An isoleucine on a helix of a Sulfurimonas beta-lactamase offers its greasy side chain to a binder, with aromatic rings, lysines and a short polar loop nearby. Our starting point against this site is a 91-residue minibinder.

Target sequence: MRKIIYILSIMLFTTAHAYNMEDFEFYTEACKRNDYVSCSHLAIIYEENIIVKQDMKKAFNLYSKACGGDYAFACHNVAVTYSKSNNQALKDIALKFYDKACDGGYTESCIHLGRLHRDSHTLNRDYKKAKEYFAKACEGNNRLGCKEERILEESGY

Starting binder: MIEIEIDGKGKLIIRLKLSEKEKEKIEKGKEEVLEEIGKVNKDNDFDPLEKLFNILDELEKKGLKIKKDLIEFLKEKIFEGDFEEFEVIFE

This is the structural model for those sequences.
């Protein structure tokens, strides 16, 4: 917390600053103590290839840990990783993680699932289910979710 | 026949108990299946479980019929995260 506050203060007076080595050390230790937000920050550091050599496997494991701790943003990133697989079973698992992220308040996952059920040829298009996901996004104050829900309701769904 | 268990150490064990007909089908593609398993040790996969489902897909391509209920059970166990590792055993 204290280092995060210090970093934000620096950003107000300088060019926007990404992660540095002190952040890496802080998030490494905090993640060991199950600060799941810190695990997600550490995962981003391993993805970026700026401070440390990129390690996508380690990043995925850290997101998975954070998602196991119900950090919705991390669950979204787990879902994105599974969704990139060519294996249909893993794509199906991605939907479960998107749903967990949406239920946890990460409204971009709700929007993604809503669009998927509205537009997909591979998931048996389901406008009622799409509306349900857009409604969840709207409940989380996502203006796009509110708009999409209203469009589907006005169309008779 | 595919049998699945989680041992007392949280290891997901998948046993492929093949009939003689299934063994015949797999034998012709056995080297391809073994090559996929061997890639587990040096590949760039992000999750060992992707390898599991790729192995299952290859087995289906070689004529092993896998029950849909089993595939759904595996997906749910993976989503729940109740195990630390897996092993595939040909019997």
């Amino acid at each position: 917390m204290r280092k995060i506050i210090y970093i934000l203060s620096i950003m107000l007076f300088t060019t926007a600053h990404a992660y540095n080595m002190e952040d890496f050390e802080f998030y490494t230790e905090a993640c060991k103590r199950n600060d799941y937000v810190s695990c997600s920050h550490l995962a981003i550091i391993y993805e970026e290839n700026i401070i440390v050599k990129q390690d996508m496997k380690k990043a995925f494991n850290l997101y998975s840990k954070a998602c196991g701790g119900d950090y919705a943003f991390a669950c979204h990133n787990v879902a994105v990783t599974y969704s990139k697989s060519n294996n249909q079973a893993l794509k199906d698992i991605a939907l479960k993680f998107y749903d967990k992220a949406c239920d946890g308040g990460y409204t971009e996952s709700c929007i993604h699932l809503g669009r998927l059920h509205r537009d997909s040829h591979t998931l048996n298009r389901d406008y009622k289910k799409a509306k349900e996901y857009f409604a969840k996004a709207c409940e989380g104050n996502n203006r796009l979710g509110c708009k999409e829900e209203r469009i589907l309701e006005e169309s008779g769904y | 026949m595919i049998e699945i268990e989680i041992d007392g150490k949280g290891k997901l064990i998948i046993r492929l108990k093949l009939s003689e007909k299934e063994k015949e089908k797999i034998e012709k593609g056995k080297e391809e299946v073994l090559e996929e398993i061997g890639k587990v040790n040096k590949d760039n996969d992000f999750d060992p479980l992707e390898k599991l489902f790729n192995i299952l897909d290859e087995l289906e391509k070689k004529g092993l019929k896998i029950k849909k209920d089993l595939i759904e059970f595996l997906k749910e166990k993976i989503f729940e995260g109740d195990f630390e590792e897996f092993e595939v055993i040909f019997e």

Every structure and every shift in binding described here comes from computation, not experiment.

The isoleucine is target I93, and binder F53, K75 and I78 all rest against it. The binder's second helix brings F46 to target F60, T81 and Y82, while E50, N54 and D57 hydrogen-bond to the target loop at S85 and N87. Its third helix lays F79 against target K96, F97 and K100. Each candidate is built from, and compared with, the best design so far, called the incumbent.

## Candidate 1

Binding after D57S/F79E is predicted to be far weaker, and no reliable complex emerges. In the incumbent, binder D57 hydrogen-bonds to target N87, and F79 lies against target F97 and the hydrocarbon stems of K96 and K100. Serine may be too short for the first job, and glutamate, despite the nearby lysines, lacks a broad nonpolar face for the second. Either edit could be responsible.

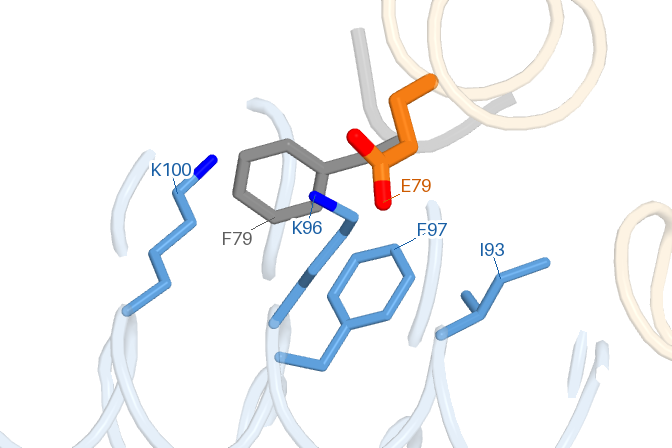
F79E laid onto the earlier pose near target I93, K96, F97 and K100, with the old side chain gray, the new one orange and target residues blue. The close-ups each come from a single predicted structure, whose polar contacts are dashed; some don't hold up in repeat predictions, and the text doesn't count them.

## Candidate 2

For D57L/E76K, the computed verdict is strongly destabilizing for binding. Leucine cannot make the side-chain hydrogen bond that binder D57 offers target N87. On the third helix, lysine replaces the salt-bridge partner of target K96 with a like charge. Both are plausible penalties, but the model gives no dependable pose in which to check them.

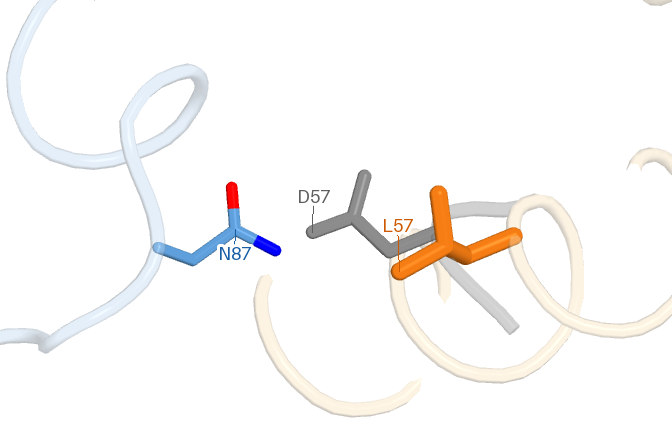
D57L beside target N87.

## Candidate 3

With E50D/F79L, predicted binding suffers badly, and the binder's placement becomes uncertain. Binder E50 hydrogen-bonds to target S85 while touching L90, and aspartate keeps the charge but is one methylene shorter. Leucine keeps position 79 nonpolar but gives up the flat ring against target F97. Reach or shape seems to matter at one or both positions, even when the chemistry is conserved.

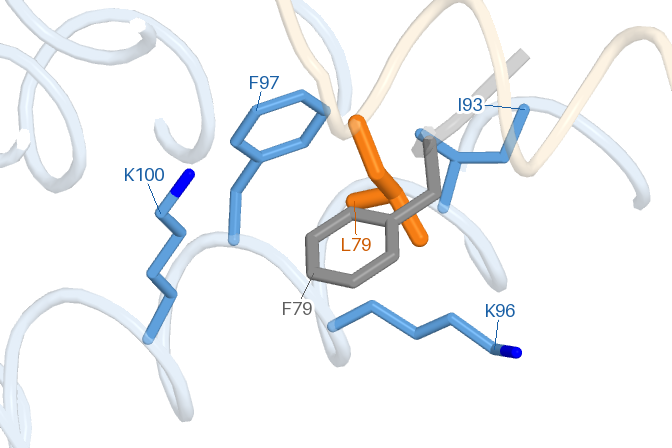
F79L among target I93, K96, F97 and K100.

## Candidate 4

In our computational screen, P48N/E58F is predicted to strengthen binding greatly. Both positions lie in the binder's second helix, and neither touches the target steadily before or after, so their contacts do not explain the gain. Replacing proline frees the backbone and might let the helix sit differently; binder F46 now also reaches target L90. The credit belongs to the pair, which is carried forward in the new incumbent.

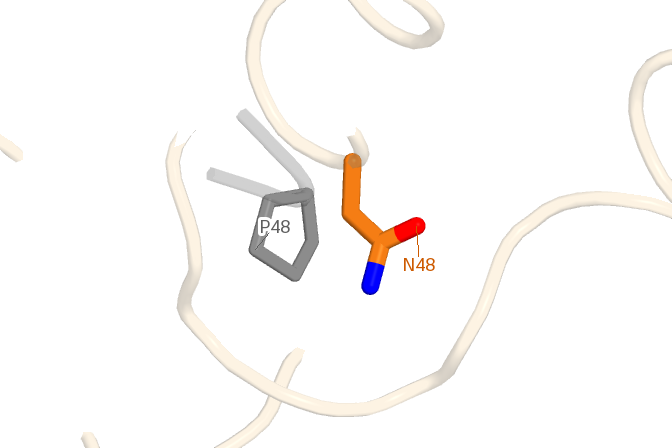
P48N, with no target residue close enough to draw.

## Candidate 5

The expectation is that E76P/I78K weakens binding severely, and no trustworthy pose is found. Proline removes binder E76's salt bridge to target K96 and may distort the third helix. Lysine puts a charge where binder I78 meets target I93, a nonpolar neighbour with nothing to compensate it.

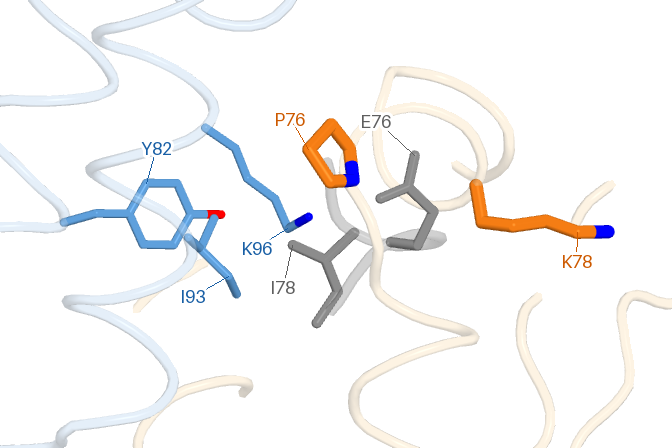
E76P/I78K laid onto the earlier pose, with target Y82, I93 and K96.

## Candidate 6

If the binder takes on F53E/D57H, its predicted engagement with the target is greatly impaired. Binder F53 covers target A89, L90 and I93, a hydrophobic patch where burying a carboxylate should be costly. Histidine can hydrogen-bond, but may not meet target N87 with the geometry of D57. The model cannot place this candidate with any assurance, so both explanations are inferences.

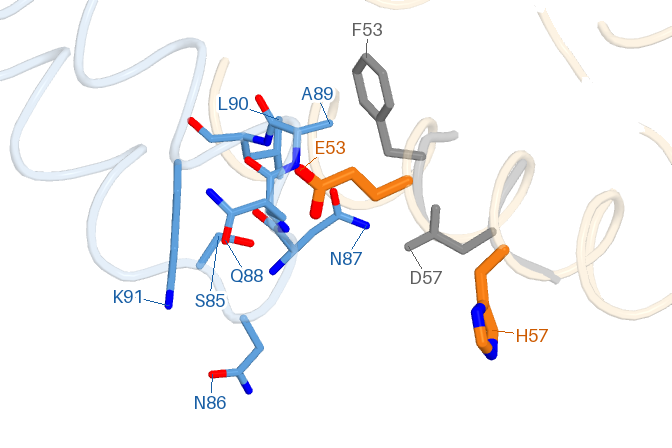
F53E/D57H laid onto the earlier pose, along target S85 to K91.

## Candidate 7

Binding after F46E/D57E is computed to be much weaker. Binder F46 nestles among target F60, T81, Y82 and L90, whereas glutamate retains only T81 and Y82. The longer acid at binder position 57 merely grazes target N87 instead of hydrogen-bonding to it. The unedited binder F53 also loses target I93, suggesting that the disturbance spreads along the helix.

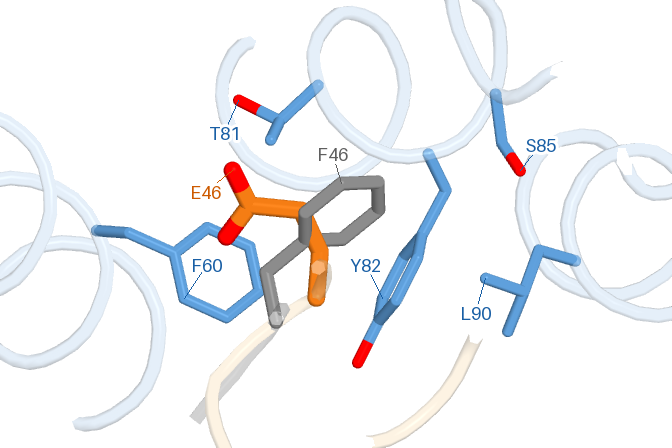
F46E with target F60, T81, Y82, S85 and L90.

## Candidate 8

For F46T/F53I, the prediction is heavily destabilizing for binding, with no credible docked arrangement. Both rings that the binder's second helix presents to the target give way to smaller, beta-branched side chains. These probably cover less of the surface running from target F60 and Y82 to L90 and I93, although isoleucine is itself hydrophobic.

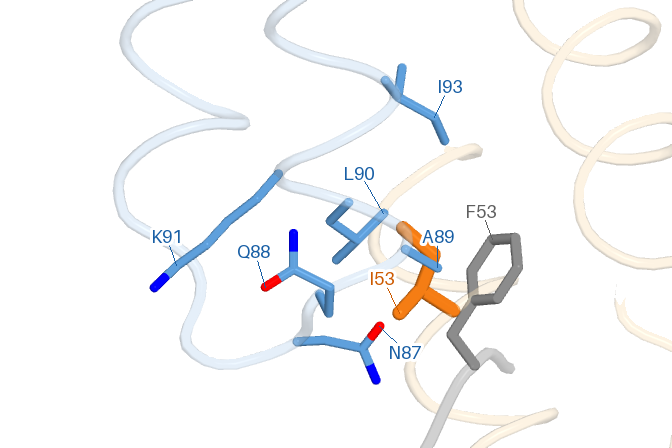
F53I laid onto the earlier pose, with target N87 to K91 and I93.

## Candidate 9

As for F46N/F79V, modelled binding suffers greatly. Binder N46 keeps target F60 but loses T81, Y82 and L90. V79 still touches target K96 and F97, and meets K100 through a backbone hydrogen bond. Binder E72 gains a salt bridge to target K96, and K75 and E76 press against that lysine too. These additions evidently do not make up for the two missing rings.

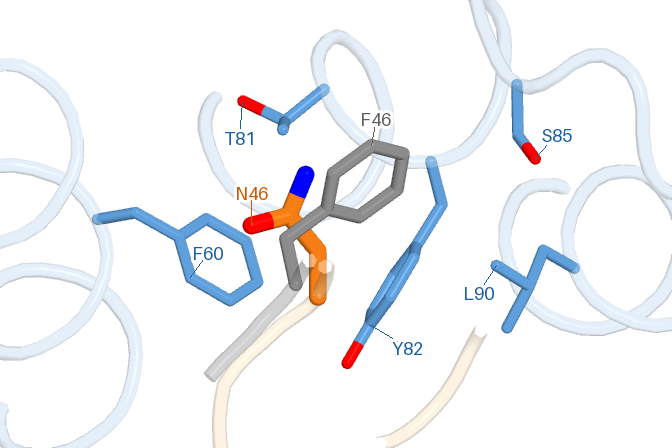
F46N with target F60, T81, Y82, S85 and L90.

## Candidate 10

Our screen predicts that D47A/F53W weakens binding. In the incumbent, binder D47 lies against target K57, and alanine loses that contact. Tryptophan at binder position 53 keeps target A89 and L90 but trades I93 for the polar N87, as though the larger ring sits off-centre on the patch. The loss is milder than with glutamate or isoleucine here, though the accompanying edits differ.

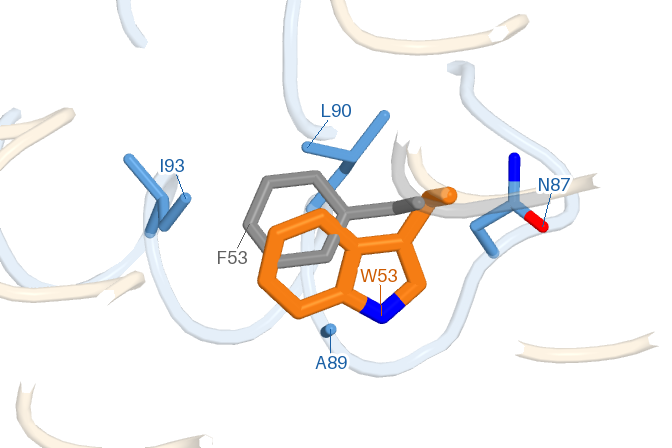
F53W with target N87, A89, L90 and I93.

## Candidate 11

The forecast is that D45T/F46T weakens binding. Binder D45, in a loop, only brushes target K57 and N61, and threonine keeps just the faint touch on K57. T46 holds target F60 and Y82 but lets go of T81 and L90, while binder F53 slips off target I93. Candidate 8 shares F46T and fares worse, hinting that its F53I costs more than D45T does here.

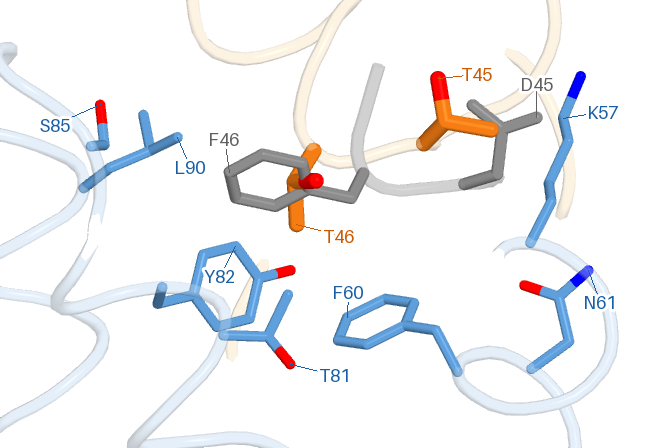
D45T/F46T with target K57, F60, N61, T81, Y82, S85 and L90.

## Candidate 12

If the binder takes on L49I/I55L, its engagement with the target is expected to be enhanced. Both edits exchange isomers in the second helix. Binder position 49 touches target Y82 before and after, and position 55 has no lasting target contact in either form. A subtle adjustment of helix packing is possible, but the contacts reveal no cause. This candidate becomes the incumbent.

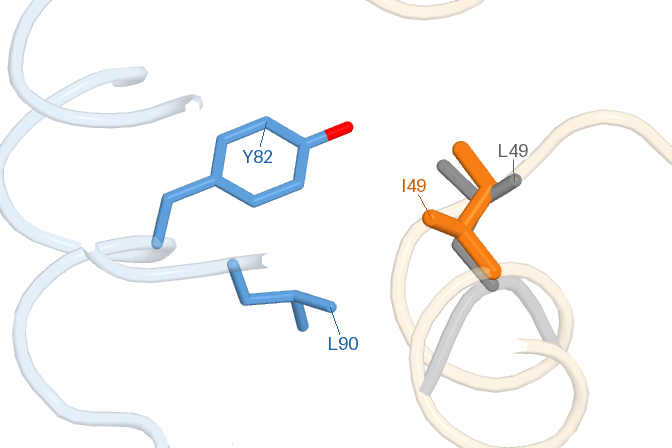
L49I beside target Y82 and L90.

## Candidate 13

Binding after K39E/F73K is predicted to be stronger. Binder position 39 lies in a loop and position 73 in the third helix, and neither engages the target consistently with the old side chain or the new. Any benefit is presumably indirect, perhaps through the binder's fold or charge distribution. Both edits pass into the new incumbent.

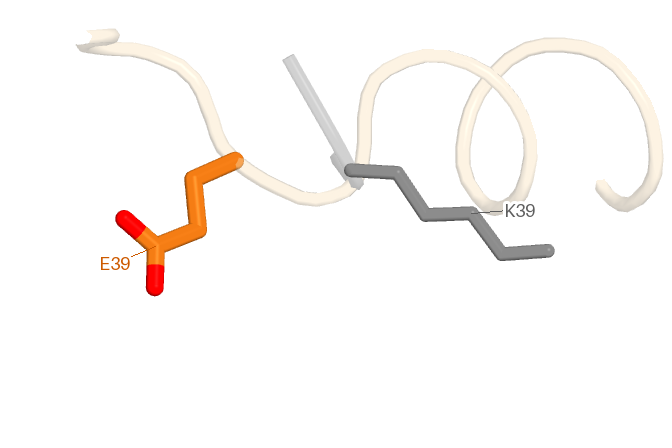
K39E, with the old binder laid onto the new pose and no target residue close enough to draw.

## Candidate 14

For I49R/N54E, the modelled verdict is sharply destabilizing for binding, and the complex has no well-defined pose. Binder I49 sits lightly against target Y82 and L90, a largely nonpolar setting that may not accommodate a long, charged arginine. Binder N54 hydrogen-bonds to target N87, and glutamate is longer, charged and unable to donate such a bond through its side chain.

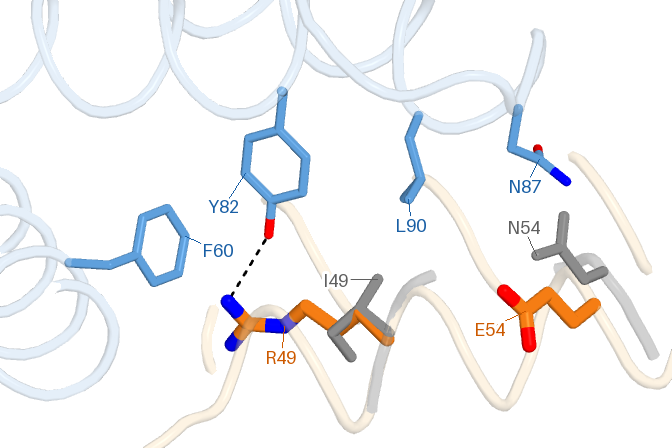
I49R/N54E with target F60, Y82, N87 and L90.

## Candidate 15

On the matter of F46Q/K75H, predicted binding suffers severely, again without a convincing pose. Glutamine is another polar substitute for the binder ring that sits among target F60, T81, Y82 and L90. Binder K75 does double duty, running its stem past target A89 and I93 and pairing its charge with D92. Histidine, shorter and mostly neutral, is unlikely to do both.

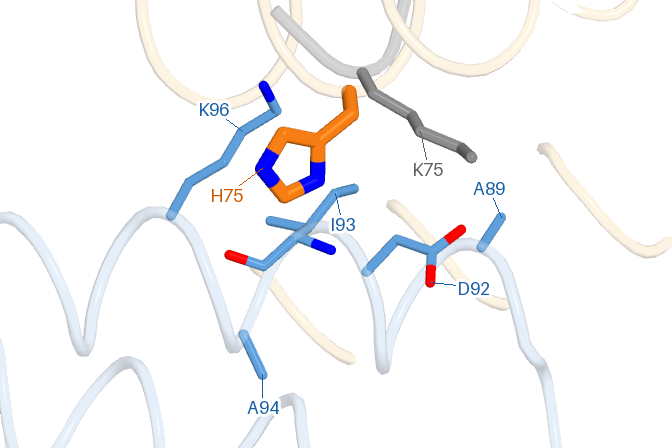
K75H laid onto the earlier pose, with target A89, D92, I93, A94 and K96.

## Candidate 16

In the computation, N54T/F79M is predicted to weaken binding greatly. Binder T54 only skims target N87, where asparagine makes a hydrogen bond, and M79 keeps target K96 and F97 but loses K100. Elsewhere, binder E76 loses its salt bridge to target K96, and binder D45 and K75 no longer fit snugly against target K57 and D92, respectively. The two edits together appear to loosen the wider interface.

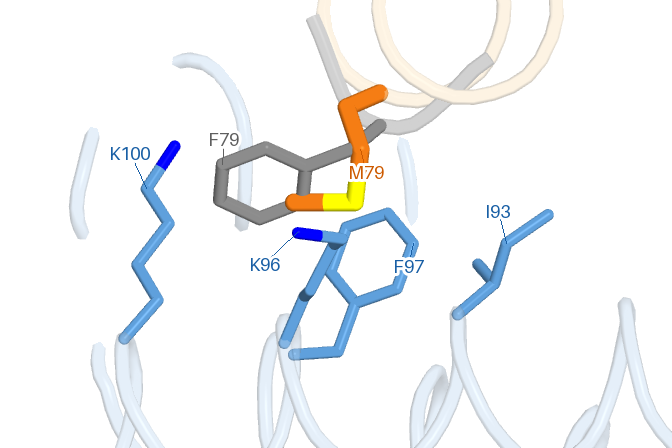
F79M among target I93, K96, F97 and K100.

## What the target asks of a binder

The best design overall is candidate 13, which carries K39E/P48N/L49I/I55L/E58F/F73K. It is predicted to bind far more strongly than the starting design, and its interface is modelled with confidence.

Final binder: MIEIEIDGKGKLIIRLKLSEKEKEKIEKGKEEVLEEIGEVNKDNDFDNIEKLFNLLDFLEKKGLKIKKDLIEKLKEKIFEGDFEEFEVIFE

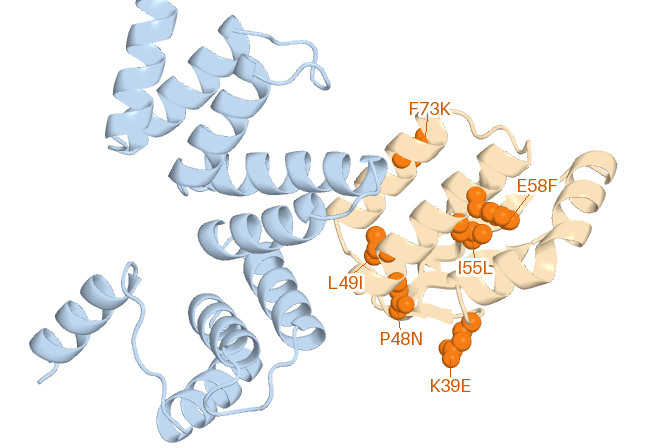
The final complex, with the target pale blue, the binder pale orange and side chains that differ from the start as orange spheres.

The predictions favor three binder phenylalanines: F46 against target F60, T81, Y82 and L90; F53 over A89, L90 and I93; and F79 against K96, F97 and K100. Binder I78 adds nonpolar cover for target I93. Every candidate that replaces one of these residues fares worse, although edits always come in pairs and no individual cost is isolated.

Around this core, the predictions favor polar side chains of the original length. Binder E50 hydrogen-bonds to target S85, and binder N54 and D57 to target N87. Complementary charges complete the interface, with binder D45, K75 and E76 pairing with target K57, D92 and K96, respectively.

The results argue against putting charge on the hydrophobic patches, resizing the rings or the hydrogen-bonding side chains, and placing lysine or proline opposite target K96. The predicted gains all come from leaving the main contacts in place and editing positions that touch the target lightly or not at all.